# Reading the interface of a minibinder against a DUF5329 protein

The starting design is a 66-residue minibinder that lays three helices against a DUF5329 domain-containing protein from Gammaproteobacteria. Every structure here, and every gain, loss or tie, is computed rather than measured.

Target: MNKYLMISVMLLISFGARATDNLQQEVTHLLNFVKSSSCIFIRNGDEHSAKDAAKHIQRKYEHYEDDIQTAEQFIELSATKSTMSGDIYHVKCNGVKQTSQGWLTNELYRFRAQQENLQPSNAAG

Starting binder: MPIPPEESRIVQRIERFLRRQAARLERRGFSKREIYRIQRRLLRRLRRRYGLSDDEYYYLVYVIIA

Here is the predicted structure of the unmutated complex.
């Protein structure tokens, strides 16, 4: 009775491979989204360029990498708030200020929706 | 064998001191921005005094206080 074993193995392999590839792809996209933006990034009362914000987020990502298994965890641990003070990071784009966590989460969902539209399989059983 | 900076004994002592200092300054009415600037300046001094490696210093600055 090997079809249930093969299905389980295929599901585990697909899940693990997709999760790993999706995480790296999603983190890379989000870092590029920050870096290429024309926004001002606000942390600890100071304004920072997109390049500075991307470098800061990357350094936090490097330290938390073992604790990050999803892009949501990447955002929470690397781009949301000061570890010491809990000061919430903000971004201002075209005069509109919002939290960095909200801004990046919206882009993550937009990116995921875009990727689903590029995969022609319709999940038919 | 390099030790991750969060496992460094001197980094752990500095981090505990910074957490206590932030709490004291907050009770005295300092803003989060003021506390950050005090601690950033202190960390530059502690880097020289204790010879912190780049990994230790950047962890305290970018991961902990920023």
């Amino acid at each position: 009775m090997n079809k249930y074993l093969m299905i389980s193995v295929m599901l585990l392999i697909s899940f693990g491979a997709r999760a790993t590839d999706n995480l790296q792809q999603e983190v890379t996209h989000l870092l590029n989204f920050v870096k290429s933006s024309s926004c001002i990034f606000i942390r600890n009362g100071d304004e920072h360029s997109a390049k500075d914000a991307a470098k800061h987020i990357q350094r936090k990502y490097e330290h938390y990498e073992d604790d990050i298994q999803t892009a949501e965890q990447f955002i929470e641990l690397s781009a949301t708030k000061s570890t010491m003070s809990g000061d919430i990071y903000h971004v201002k784009c075209n005069g509109v200020k919002q939290t960095s966590q909200g801004w990046l989460t919206n882009e993550l969902y937009r990116f995921r929706a875009q990727q689903e539209n590029l995969q022609p399989s319709n999940a038919a059983g | 064998m390099p030790i991750p900076p969060e496992e460094s004994r001197i980094v752990q002592r500095i981090e505990r001191f910074l957490r206590r200092q932030a709490a004291r300054l907050e009770r005295r009415g300092f803003s989060k921005r003021e506390i950050y600037r005090i601690q950033r300046r202190l960390l530059r001094r502690l880097r020289r005094r204790y010879g912190l490696s780049d990994d230790e210093y950047y962890y305290l600055v970018y991961v902990i206080i920023a």

The binder's first helix leans on target Met84. Its second meets the target loops around Asn44 and Ser85 and forms salt bridges with Asp46. Its third runs along target His56, Arg59, Lys60 and His63, and the end of the chain hydrogen bonds through its backbone to target Asn44, Ser82, Thr83, Met84 and Tyr89.

Each variant is compared with the parent sequence, meaning the best design so far.

## L18H/I65K

What happens when hydrophobic residues in the first and third helices turn polar? With L18H/I65K, predicted binding is much weaker. Binder Leu18 only grazes target Met84, whereas Ile65 packs against it. A charged lysine plausibly suits that methionine poorly, but the variant cannot be placed reliably, and the two mutations cannot be separated.

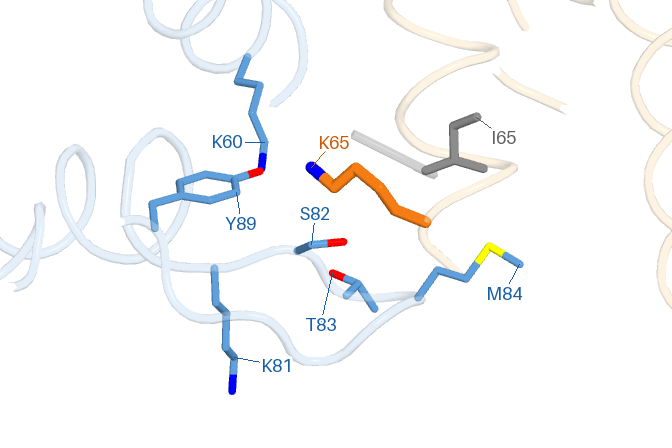
I65K beside target Lys60, Lys81 through Met84, and Tyr89, with the old side chain gray, the new one orange and target residues blue. Here and below, any dashes link polar atoms that lie close in one sampled model; a bond that most other predictions lack is treated as absent in the text.

## R37H/Y62I

How does the binder fare with smaller side chains in its second and third helices? R37H/Y62I is predicted to stabilize the complex and becomes the parent sequence. Binder His37 gives up arginine's salt bridge to target Asp46, while Ile62 keeps tyrosine's contacts with target His56 and Arg59.

Elsewhere, binder Glu6 gains a salt bridge to target Arg59 and a hydrogen bond to His63. The more compact isoleucine may permit this approach, though either mutation could be responsible.

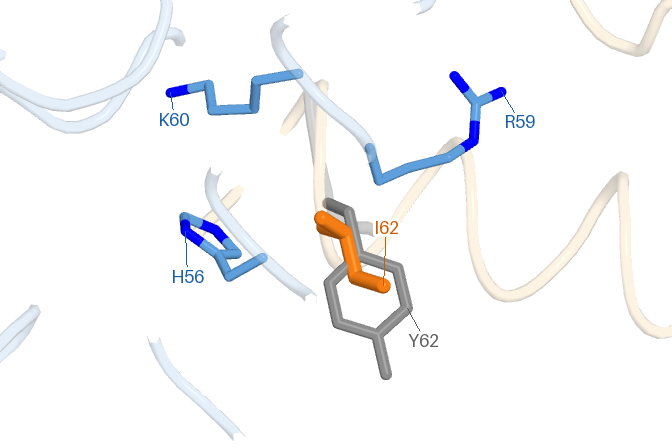
Y62I with target His56, Arg59 and Lys60.

## P5Q

Does the proline in the binder's opening loop matter? Predicted binding is weaker with P5Q, so proline stays. Pro5 merely brushes target Arg59, and glutamine finds no lasting partner, yet neighboring Glu6 loses its hold on target Arg59 and His63. Proline restricts the backbone and may help aim the glutamate.

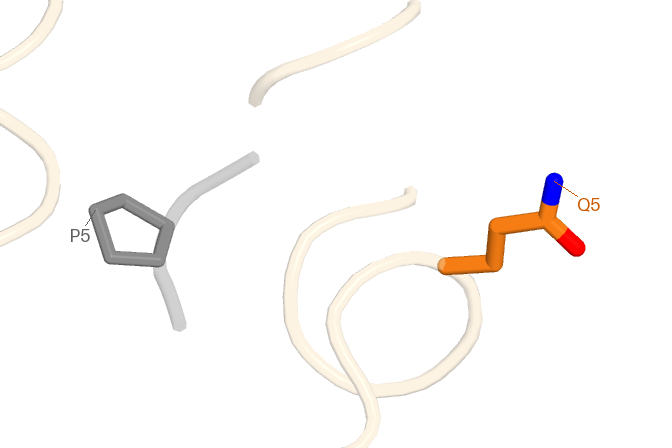
P5Q, with the old binder laid onto the new pose and no target residue near enough to draw.

## A66G

What comes of removing the last residue's methyl group? A66G gives stronger predicted binding and is carried forward. Alanine's backbone hydrogen bonds to target Asn44 and Tyr89; glycine's keeps Tyr89 and exchanges Asn44 for Ser82 and Thr83. Small size and flexibility probably let the terminus settle against this loop. Binder Arg33 also gains a salt bridge to target Asp87, and binder His37 a hydrogen bond to target Asp46.

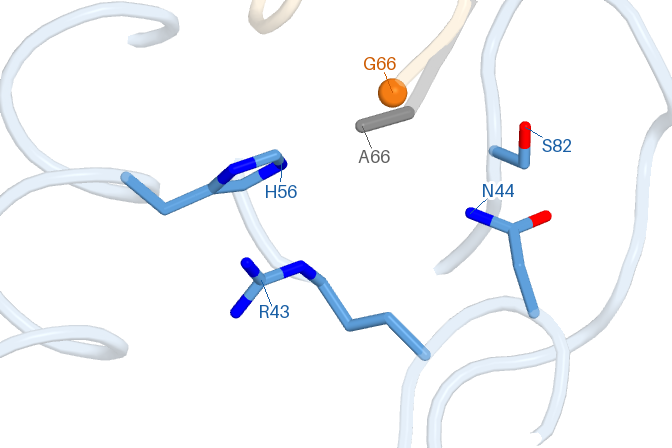
A66G among target Arg43, Asn44, His56 and Ser82.

## R33S/I62Y

Suppose tyrosine returns to the third helix while an arginine in the second becomes serine? R33S/I62Y is predicted to destabilize the complex greatly. Binder Ser33 makes a backbone hydrogen bond with target Asn44 but cannot keep the salt bridge to Asp87. Binder Tyr62 still rests on target His56 and Arg59, while the binder's Glu6 disengages. Losing two charge pairs could explain the drop, with each mutation's share unknown.

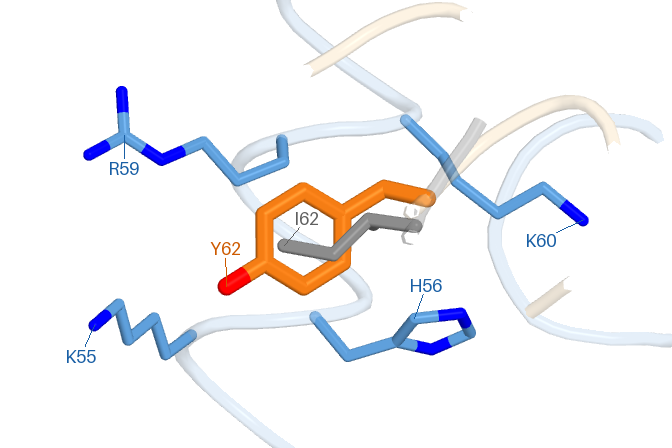
I62Y with target Lys55, His56, Arg59 and Lys60.

## G66Y

And an aromatic ring at the terminus? Predicted binding is far weaker for G66Y. Tyrosine keeps the backbone bonds to target Ser82 and Tyr89 and adds contacts with Arg43, His48 and His56. However, the bond to target Thr83 disappears, as do the salt bridges from binder Glu6 to target Arg59 and binder Arg33 to target Asp87. Arg33 pairs with target Asp46 instead. Accommodating the ring seems to shift the wider interface.

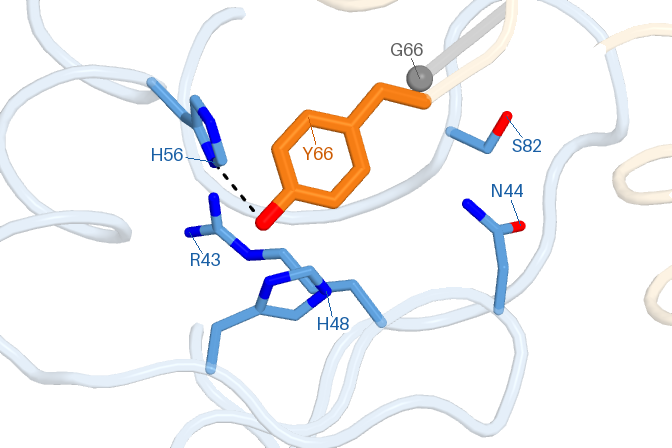
G66Y among target Arg43, Asn44, His48, His56 and Ser82.

## R33Y/I65S

What do two hydroxyl-bearing side chains bring to the second and third helices? R33Y/I65S leaves predicted binding much weaker, and no dependable arrangement emerges. It removes both the charge that pairs with target Asp87 and the hydrocarbon that covers Met84. Either loss could matter.

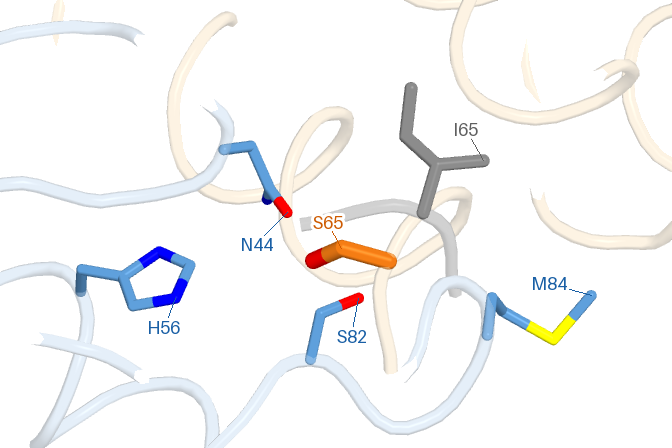
I65S with target Asn44, His56, Ser82 and Met84.

## I62A

What if binder position 62 shrinks further? I62A is predicted to destabilize the complex severely. Alanine still touches target His56 and Arg59, but binder Glu6 loses its contacts with target Arg59 and His63. Isoleucine's bulk may hold the third helix at a spacing that lets Glu6 reach them.

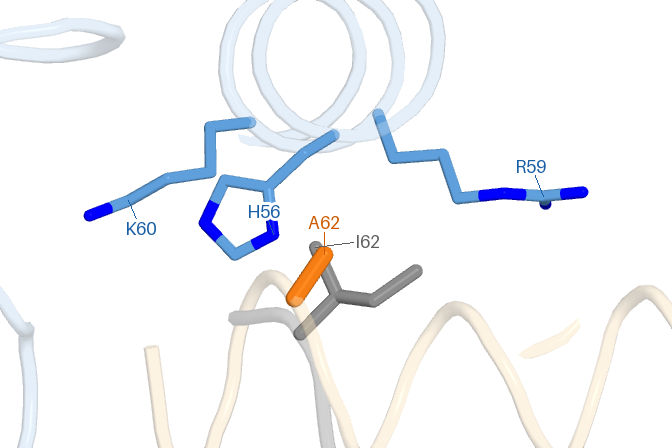
I62A beside target His56, Arg59 and Lys60.

## K32H/I65H

How about a histidine in each of the last two helices? For K32H/I65H, predicted binding is far weaker. Binder Lys32 lies along target Ser85, Gly86 and Asp87, while histidine reaches only Ser85. Binder His65 remains on target Met84 and adds backbone hydrogen bonds, but the binder's Glu6 again lets go. Histidine may be a poorer partner for methionine, although this pair cannot establish that.

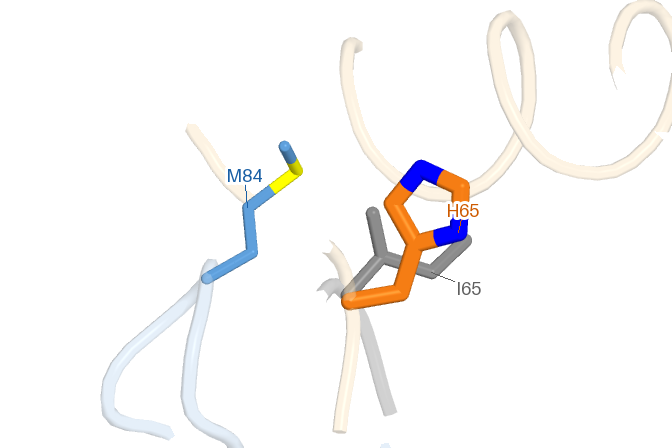
I65H against target Met84.

## K32P

What does proline do at position 32 of the second helix? K32P leaves predicted binding about the same, and the parent sequence stands. Proline retains target Ser85 and drops Gly86 and Asp87, suggesting that lysine's charge and longer reach are dispensable here.

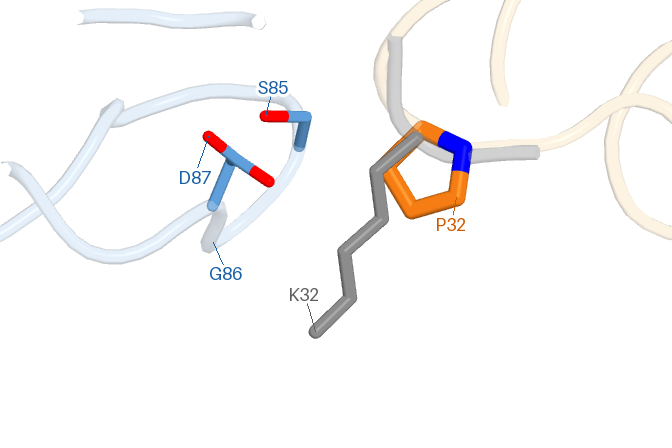
K32P with target Ser85, Gly86 and Asp87.

## K32H/I62F

What follows when histidine at 32 comes with phenylalanine at 62? K32H/I62F is predicted to destabilize the complex sharply. Binder His32 hydrogen bonds to the backbone of target Ser85. Binder Phe62 contacts target His56 but no longer Arg59, which also loses its salt bridge to binder Glu6. The ring is a reasonable suspect, though His32 has not been tested alone.

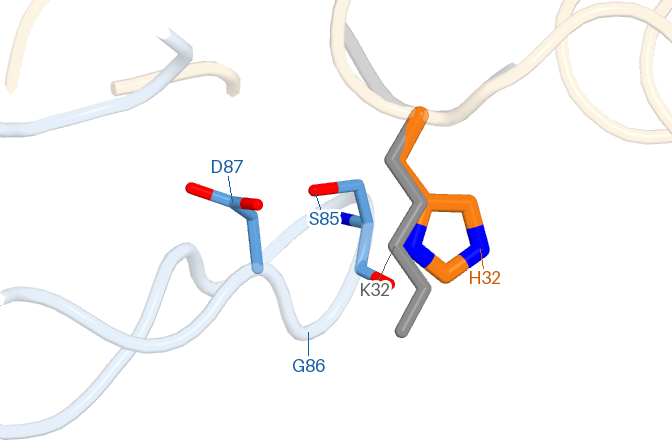
K32H beside target Ser85, Gly86 and Asp87.

## E6S

How much rides on the opening loop's glutamate itself? Predicted binding is much weaker with E6S. Short, neutral serine replaces neither the salt bridge to target Arg59 nor the hydrogen bond and packing with His63. No other contacts change, which supports the idea that losing Glu6's interactions contributes to the earlier declines.

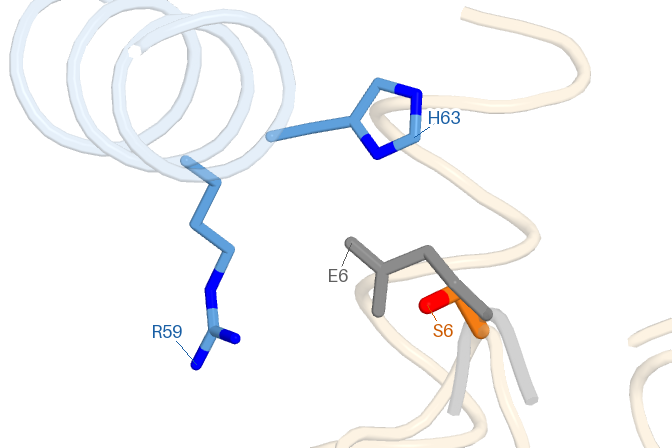
E6S with target Arg59 and His63.

## K32P/Q39N

What if proline at 32 comes with a shorter amide farther along the second helix? K32P/Q39N is predicted to stabilize the complex, and both mutations enter the parent sequence. Binder Pro32 again keeps only target Ser85. Asn39 packs against target Met84, which glutamine scarcely reaches, while binder Arg19 leaves that methionine. Since K32P alone is neutral, the gain points to Q39N, at least alongside proline, perhaps through a closer fit around Met84.

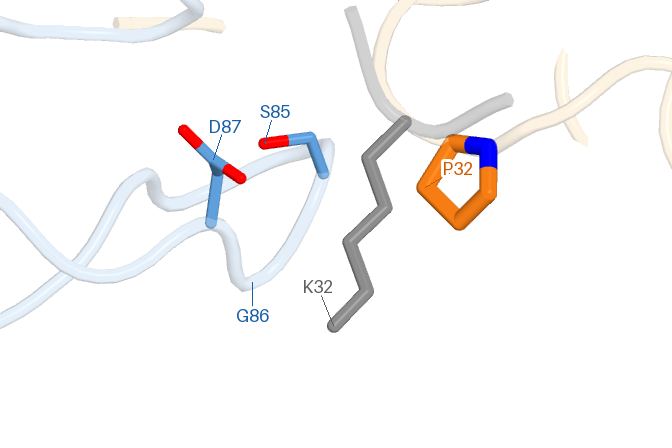
K32P next to target Ser85, Gly86 and Asp87.

## I65L

Does the branching of the side chain at 65 count? Predicted binding is essentially unchanged by I65L, and isoleucine is retained. Leucine preserves the packing on target Met84 and the backbone bonds to Ser82 and Met84, though binder Gly66 loses one bond to target Thr83. Hydrophobic bulk appears to matter more here than exact shape.

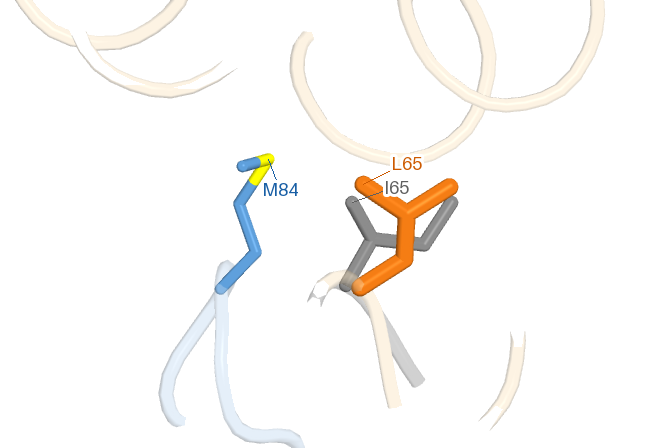
I65L against target Met84.

## R33Q/I65N

How do neutral amides serve at binder positions 33 and 65? R33Q/I65N makes predicted binding far weaker, with no trustworthy placement on the target. Glutamine cannot form arginine's salt bridge with target Asp87, and asparagine offers target Met84 little hydrophobic surface. Both are plausible causes, but there are no new contacts to check.

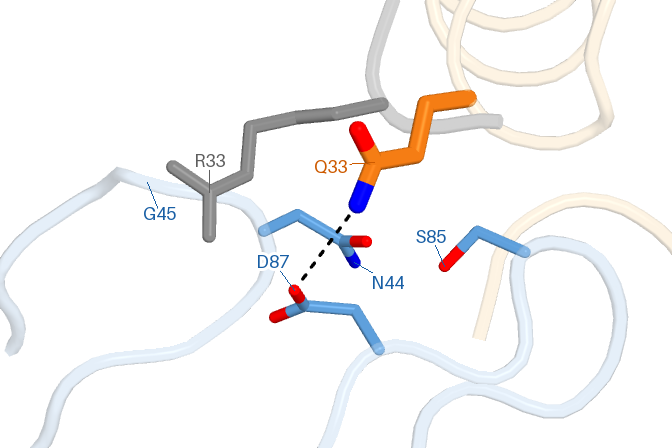
R33Q with target Asn44, Gly45, Ser85 and Asp87.

## G66L

What about a branched hydrocarbon at the terminus? G66L is predicted to destabilize the complex greatly and is set aside. Leucine reaches target Arg43 and His56, but its backbone trades bonds to target Lys60, Ser82 and Thr83 for one to Asn44. The salt bridges to target Arg59 and Asp87 also go. As with tyrosine, side-chain packing seems to come at the expense of backbone fit.

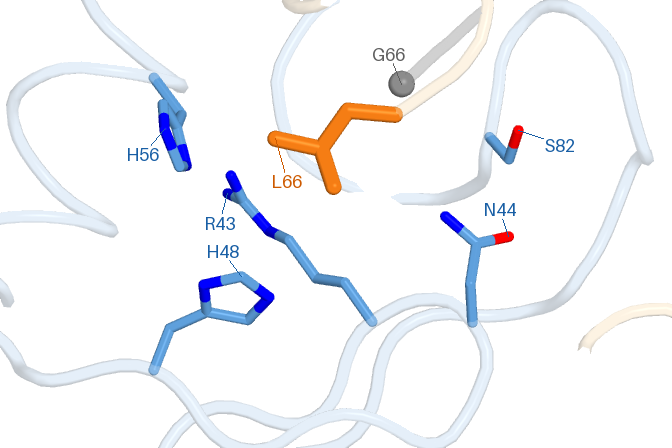
G66L among target Arg43, Asn44, His48, His56 and Ser82.

## The resulting design and its interface

The best design carries K32P/R37H/Q39N/Y62I/A66G. Its predicted binding is much stronger than the starting design's, and its interface is modelled with confidence.

Final binder: MPIPPEESRIVQRIERFLRRQAARLERRGFSPREIYHINRRLLRRLRRRYGLSDDEYYYLVIVIIG

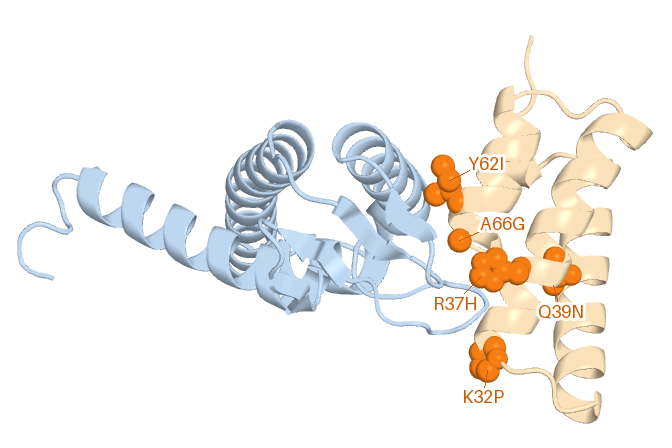
The whole final complex, with the target pale blue, the binder pale orange and side chains that differ from the start as orange spheres.

Along the target helix, the predictions favor glutamate at binder position 6 to engage target Arg59 and His63, with proline just before it. Binder Tyr59, Ile62 and Val63 supply the packing. Position 62 does best with a medium, branched side chain: alanine fares poorly, as do the paired variants that put a ring there.

Around target Met84, they favor isoleucine or leucine at binder position 65 and asparagine at 39, with Ala22 also in contact. Every polar replacement at 65 fares badly, though always alongside another mutation. In the second helix, binder Arg33 and His37 offer a charge and a hydrogen bond to target Asp87 and Asp46, while position 32 accepts lysine or proline.

At position 66, the predictions favor glycine, whose backbone bonds to target Lys60, Ser82, Thr83 and Tyr89. They argue against bulky side chains there, and for caution with any added local contact that costs the salt bridges to target Arg59 and Asp87.